# Fitting an antibody to a basic patch on a YwbE family protein

A surface rich in lysine and arginine is awkward to bind, because charges that lose their surrounding water need new partners. This site on a bacterial YwbE family protein mixed such charges with polar loops and a few hydrophobic side chains.

Target sequence: MKNEYRKNIKPGMEVEIVLKKDQATGKLTNGIVKAILTSSLHHSRGIKVKLDDGQVGRVQKILTDEIGNPLED

Starting antibody Fv: VH: EVQLVESGGGLVRPGRSLRLSCTVSGFTISEYGVSWVRQAPGKGLEWISFIGTYKSGVTKEYAASVKGRFTISRDDSKNIAYLQMNSLKTEDTAVYYCTRDEILTDRDSLWARIEVWGQGTTVTVSS VL: DIQMTQSPSSLSASVGDRVTITCRTSQDILDDLAWYQQKPGKAPKLLIFDADDLQTGVPSRFSGSGSGTVFTLTISSLQPEDFAAYYCQQYDRFPLTFGQGTRLEIK

Here is the predicted structure of the unmutated complex.
């Protein structure tokens, strides 16, 4: 899964994350990546990020490609 | 190089006060939370206080063992944090560490992950 | 407050052994758990955060696992420098709390 590898996530990408409070429900939160918090190249639960609005969570879905364009399909 | 250096420890009588300082270098304290953690001789680690950033509302938290007696503060212009310890007891005897904490938030909560430790300063409270 | 209980409280092992230390929490803390190593006379050092995420510069023989209320730290092949005290710590909510520690000694 792309969201599990640090190389696939850059600041400026739009993502859906799971917040700490939402891990039990799986509710997703949209936002723009400000910073990558996972130091490992891979994490099985998703790369942890900070969003522009300050929220922190693990990426579940990447909504843009590496150059910021919306993903099709 | 990221460093935190505690100072102000010493030997004091019960009922007296001390102020500990946490001076940082290699980073700007304003971006991080600060905790104090202590370790009594031969014992484990005890978190005792936290102060958040101005951006996070400068939240202060205390362990029950020190609440009402200890006060945490920060002076970002000087890159320093403090722990004012009043009404000291013999059970406050410990090595005191300051820590750099990563501030973690969602919309409804704030919590902190201890990331970097100082080397500690010793406080001895004895009759 | 969240109580943290480590097991064992102490253990003896030989260089090359695989060692597992367990941390149990009184309440669900999701994955908000860290592991620290402390050598005598030194400050603690962060090994693992978020239950299973290895801190930069920490050898890959260290690994963490678990979520909820049961967590483990594993050292896959002990080295001489790994004989130390180990602490788990939750940061799910204040007050932050540590386990009582596990002392790992050379056999």
């Amino acid at each position: 899964m792309k969201n599990e590898y640090r190389k696939n996530i850059k600041p400026g990408m739009e993502v859906e994350i799971v917040l700490k409070k939402d891990q039990a429900t799986g509710k997703l939160t949209n936002g723009i990546v400000k910073a990558i918090l996972t130091s490992s190249l891979h994490h099985s639960r998703g790369i942890k990020v900070k969003l522009d609005d300050g929220q922190v969570g693990r990426v579940q879905k990447i909504l843009t490609d590496e150059i910021g364009n919306p993903l099709e399909d | 190089e990221v460093q935190l250096v505690e100072s102000g420890g010493g030997l004091v009588r019960p009922g007296r006060s001390l102020r500990l300082s946490c001076t940082v270098s290699g980073f700007t304290i304003s971006e991080y939370g600060v905790s104090w953690v202590r370790q009594a001789p031969g014992k484990g680690l005890e978190w005792i206080s936290f102060i958040g950033t101005y951006k996070s509302g400068v939240t202060k938290e205390y362990a029950a063992s020190v609440k009402g007696r200890f006060t945490i503060s920060r002076d970002d212009s000087k890159n320093i944090a403090y722990l004012q310890m009043n009404s000291l007891k013999t059970e406050d005897t410990a090595v005191y560490y300051c820590t750099r904490d990563e501030i973690l938030t969602d919309r409804d909560s704030l919590w902190a992950r201890i990331e970097v430790w100082g080397q500690g300063t010793t406080v001895t409270v004895s009759s | 407050d969240i109580q943290m209980t480590q097991s064992p409280s102490s253990l003896s092992a030989s260089v090359g052994d695989r060692v597992t230390i367990t941390c149990r929490t009184s309440q669900d803390i999701l994955d908000d758990l860290a592991w620290y190593q402390q050598k005598p006379g030194k400050a603690p050092k962060l090994l693992i955060f978020d239950a299973d995420d290895l801190q930069t510069g920490v050898p890959s023989r260290f690994s963490g696992s678990g979520s909820g209320t049961v967590f483990t730290l594993t050292i896959s092949s002990l080295q001489p420098e790994d004989f130390a005290a180990y602490y788990c710590q939750q940061y799910d909510r204040f007050p932050l709390t540590f386990g009582q520690g596990t002392r790992l000694e050379i056999k």

All structures and binding outcomes here were computed, not measured. The prefixes H: and L: mark the antibody's heavy and light chains, each numbered sequentially, and target residues have no prefix. Each design was built on the current lead, the best design so far. The first lead was the starting antibody, which could not be placed reliably on the target.

## 1. Mutations across three loops

The first design combined R to L at position H:107, D to N at L:50, D to Y at L:52 and Y to H at L:91. The old residues had no dependable contacts. Predicted binding was reduced, and the starting antibody stayed the lead. The placement remained uncertain, so contacts offered no explanation.

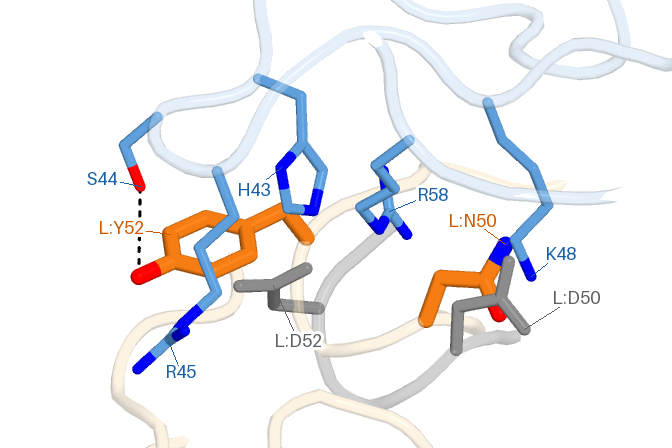
D to N at L:50 and D to Y at L:52 near H43, R45, K48 and R58, with old side chains gray, new ones orange and target residues blue. Only one of the repeated predictions is pictured each time, with dashes for its possible hydrogen bonds; the discussion ignores those that don't recur across predictions.

## 2. Aromatic and acidic positions

This design changed W to F at position H:111, D to T at L:50, D to E at L:53 and Y to F at L:91. Although mostly conservative, the set reduced predicted binding and was dropped. No reliable complex emerged to show why.

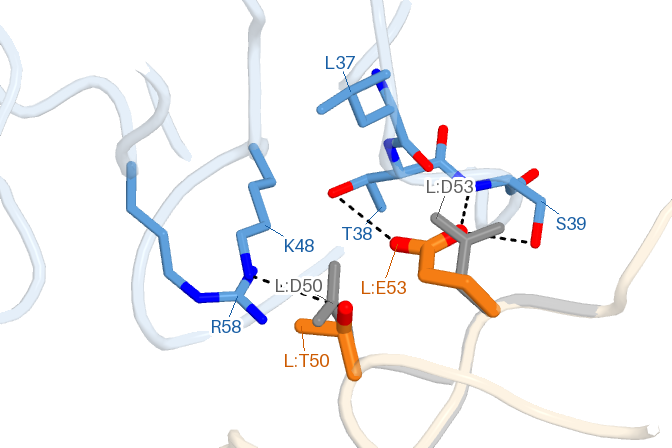
D to E at L:53 and D to T at L:50 near T38, S39, K48 and R58, with the old binder overlaid on the new pose.

## 3. Smaller side chains in CDR-L1

Two residues were trimmed, L to A at position L:30 and D to S at L:32. Predicted binding was again reduced, and the lead stood. The binding geometry was still unresolved.

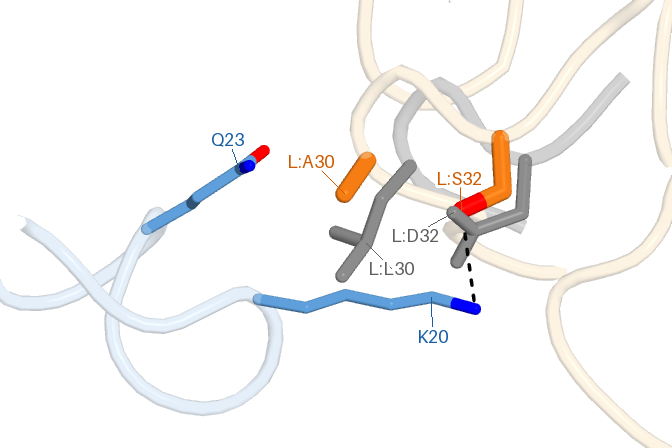
L to A at L:30 and D to S at L:32 beside K20 and Q23.

## 4. Neutral polar replacements

Next came T to Y at position H:105, L to S at L:30, D to S at L:53 and D to N at L:92. Together they reduced predicted binding, and none was kept. Losing acids may have been costly against a basic site, but no trustworthy structure supported that inference.

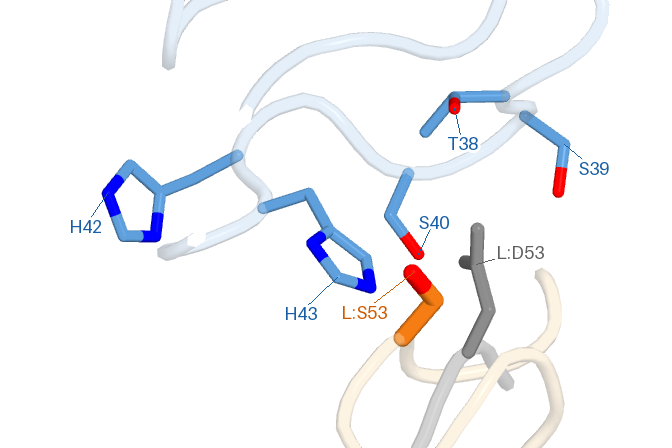
D to S at L:53 near T38, S39, S40 and H43.

## 5. Both third loops

This design paired T to I at position H:105 with D to E at L:92, preserving a branched side chain at one and a negative charge at the other. The result was reduced predicted binding and no change of lead. The contacts remained too uncertain to interpret.

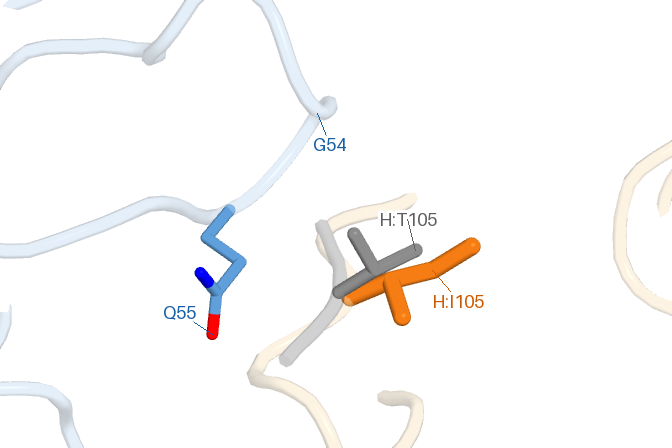
T to I at H:105 beside G54 and Q55.

## 6. Valine and proline in the light chain

The mutations were T to V at position L:56 and D to P at L:92. Predicted binding was reduced, so both were discarded. With the antibody's position unsettled, neither could be singled out.

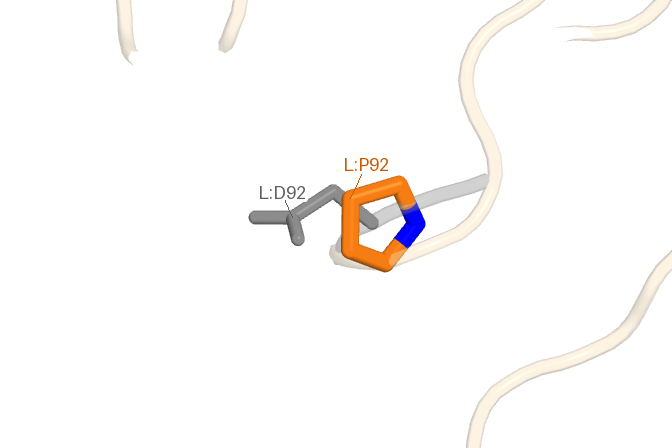
D to P at L:92, with the old binder overlaid on the new pose and no target residue near enough to draw.

## 7. Alanine in CDR-H3

A single mutation changed T to A at position H:105, where the threonine had no established partner. Predicted binding was greatly improved, and this design became the current lead.

The antibody now had a well-defined placement, with the backbone of H:A105 hydrogen-bonded to the backbone of V56 in a target strand. Such a bond requires the two main chains to approach closely. Threonine branches at its first side-chain carbon, and removing that branch plausibly eased the approach.

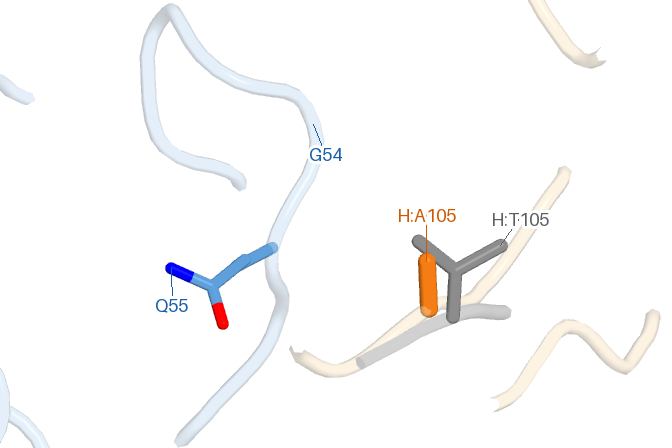
T to A at H:105 beside G54 and Q55.

## 8. Tyrosine in CDR-H3

This design changed A to Y at position H:105, the residue whose backbone paired with V56. Predicted binding was reduced, and alanine was retained.

The tyrosine preserved the backbone bond and rested against Q55, so a large residue could fit here. However, H:R113 now lay close to the similarly charged K48. Accommodating the ring may have shifted the loop enough for that repulsion to outweigh the added packing.

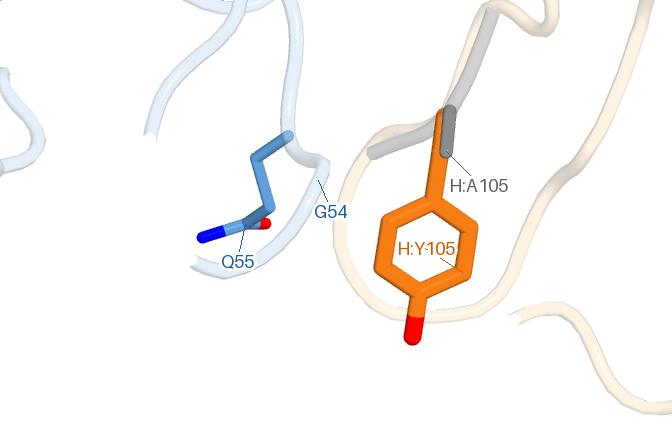
A to Y at H:105 beside G54 and Q55.

## 9. Three aspartates and a glycine

The mutations were G to V at position H:57, D to H at L:31, and D to E at both L:32 and L:50. The glycine had no consistent target contact. L:D31 lay against R45 and formed salt bridges with R45 and R58, L:D32 paired with K20, and L:D50 lay against K48 and bridged K48 and R58. The combination improved predicted binding, and all four mutations entered the lead.

L:H31 stayed against R45 without the salt bridges. The longer L:E32 ran alongside K20 and paired with K48, while L:E50 kept the aspartate's partners. H:V57 made no lasting contact, but H:Y54 now met G54, and H:D106 gained a salt bridge to K21 and a hydrogen bond to its backbone. The whole antibody may have seated better, though no single mutation could be credited.

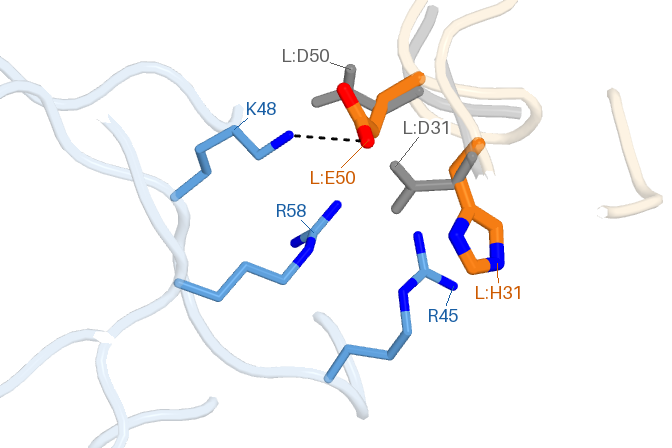
D to E at L:50 and D to H at L:31 near R45, K48 and R58.

## 10. A smaller residue and a reversed charge

This design changed Y to N at position H:54, which touched G54, and E to R at L:50, which bridged K48 and R58. Predicted binding was sharply reduced, and the lead was kept. The variant could no longer be placed reliably. An arginine facing two positive residues was the likeliest cause, although losing the tyrosine may have contributed.

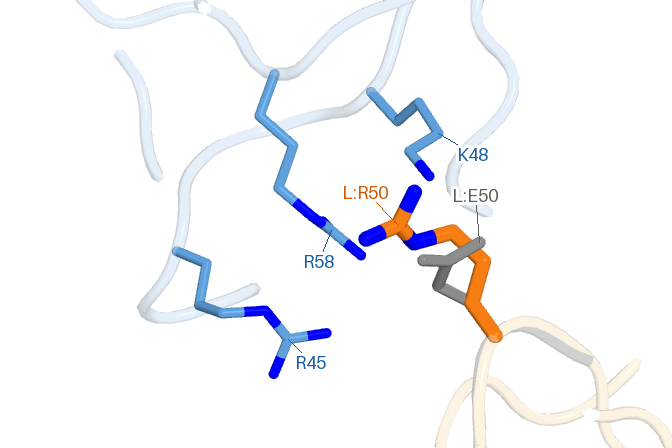
E to R at L:50 near R45, K48 and R58, with the variant overlaid on the earlier design's pose.

## 11. Lysine and a shorter acid

Here L to K at position L:30 accompanied E to D at L:50. The leucine had rested against K20, and the glutamate had paired with K48 and R58. Predicted binding improved, making this the current lead.

L:K30 still lay against K20, and the restored L:D50 held the same salt bridges, so the contacts did not explain the gain. Lysine's long hydrocarbon stem may have stood in for leucine while its charge pointed toward water.

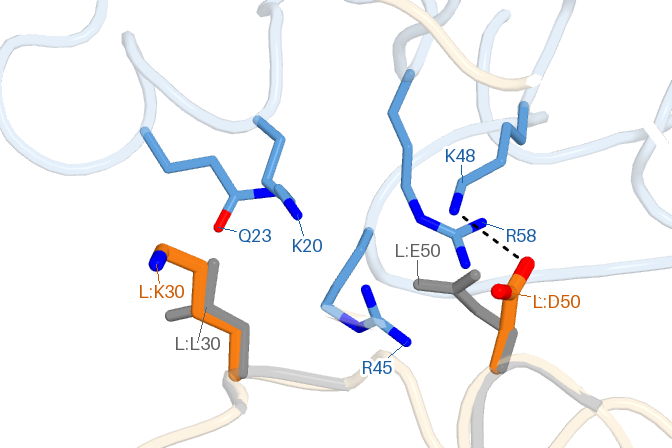
E to D at L:50 and L to K at L:30 near K20, Q23, K48 and R58.

## 12. Histidine and glycine in the heavy chain

The mutations were Y to H at position H:54, which contacted G54, and A to G at H:105, the backbone partner of V56. A large reduction in predicted binding followed, and neither was carried forward.

H:H54 had no stable contact, and H:G105 only grazed G54, without the V56 bond. H:D106 and H:R107 both lost their packing against L19, H:D106 lost its bond to the K21 backbone, and H:R113 approached K48. Glycine's flexibility may have loosened CDR-H3, but its effect was not separated from the histidine's.

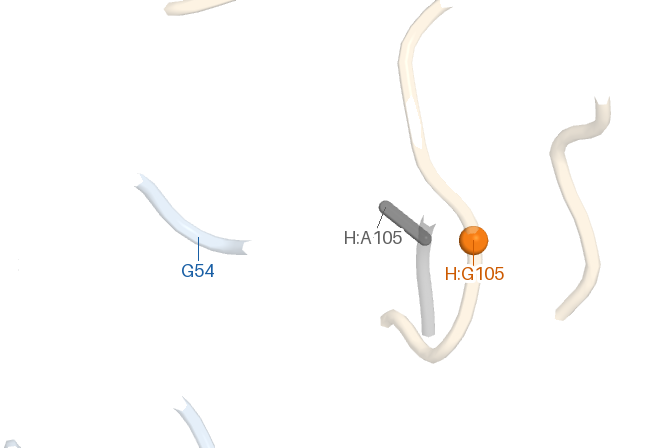
A to G at H:105 beside G54.

## 13. Redistributing hydrophobic groups

This design changed L to W at position H:104, A to F at H:105, W to D at H:111 and D to M at L:53. The first two residues had engaged V56, and the tryptophan had covered K20. L:D53 had nestled against T38 and S39, hydrogen-bonding to S39 and S40. Predicted binding was greatly reduced, leaving the lead in place.

No dependable complex remained. Crowding near V56, lost packing at K20 and methionine's inability to replace those hydrogen bonds were all plausible causes.

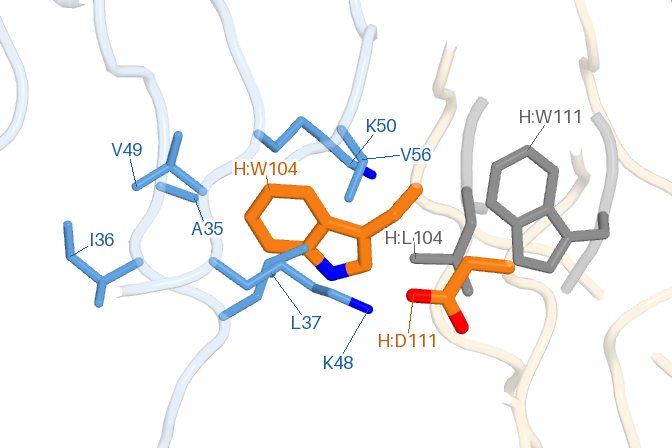
L to W at H:104 and W to D at H:111 near L37, K48, K50 and V56, with the variant overlaid on the earlier design's pose.

## 14. Serine and three uncharged replacements

A to S at position H:105 was combined with D to L at L:52, D to T at L:53 and D to L at L:92. The alanine had paired with V56, L:D52 with H43 and R45, L:D53 with the loop from T38 to S40, and L:D92 with K20. This set strongly reduced predicted binding and was dropped.

The placement became uncertain. Removing three acids probably left target charges and hydrogen-bond donors without partners, though the serine's share was unknown.

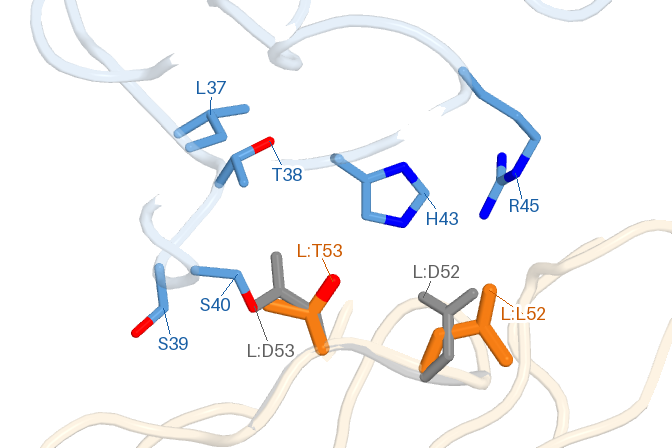
D to T at L:53 and D to L at L:52 near S39, S40, H43 and R45, with the variant overlaid on the earlier design's pose.

## 15. Tryptophan and threonine in the light chain

This design changed E to W at position L:32, which touched K20 and paired with K48, and D to T at L:52, which engaged H43 and R45. Predicted binding was reduced by a wide margin, and the lead held. The new contacts could not be resolved, but neither replacement could form a salt bridge, which suggested a loss of charge pairing.

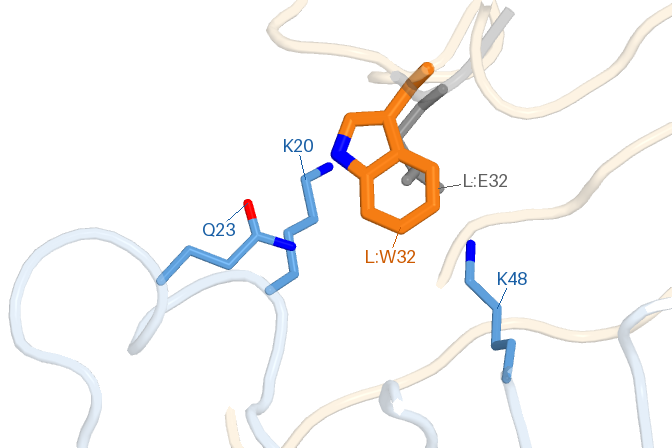
E to W at L:32 near K20, Q23 and K48.

## What the predictions favored

Design 11 was the best overall, with predicted binding greatly improved over the start. It carried G to V at H:57, T to A at H:105, L to K at L:30, D to H at L:31 and D to E at L:32.

Final sequence: VH: EVQLVESGGGLVRPGRSLRLSCTVSGFTISEYGVSWVRQAPGKGLEWISFIGTYKSVVTKEYAASVKGRFTISRDDSKNIAYLQMNSLKTEDTAVYYCTRDEILADRDSLWARIEVWGQGTTVTVSS VL: DIQMTQSPSSLSASVGDRVTITCRTSQDIKHELAWYQQKPGKAPKLLIFDADDLQTGVPSRFSGSGSGTVFTLTISSLQPEDFAAYYCQQYDRFPLTFGQGTRLEIK

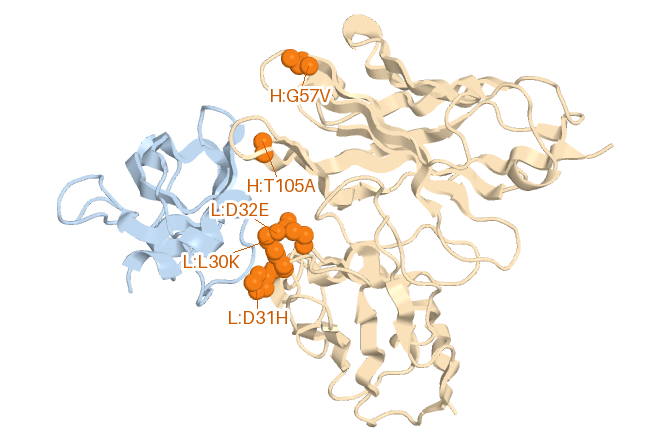
The final complex, with the target pale blue, the binder pale orange and side chains that differ from the start as orange spheres.

The predictions favored a CDR-H3 lying backbone to backbone with V56. Alanine at H:105 was the best-supported choice, outperforming threonine and tyrosine in direct comparisons. Around it, hydrophobic H:L104 and H:W111 met V56 and K20, acidic H:E102 and H:D106 paired with K50 and K21, and H:R107 paired with D22.

In the light chain, they favored acids facing the target's positive charges: L:E32 at K48, L:D50 at K48 and R58, L:D52 at R45 and L:D92 at K20. L:D53 supplied hydrogen bonds to S39 and S40. Placement seemed to matter more than net charge, since improved designs lost an acid at L:31 and gained a lysine at L:30.

The changes to avoid, judged mostly from combined mutations, were a positive charge at L:50, uncharged replacements for the paired acids in the final light chain, and glycine, branched or bulky side chains at H:105.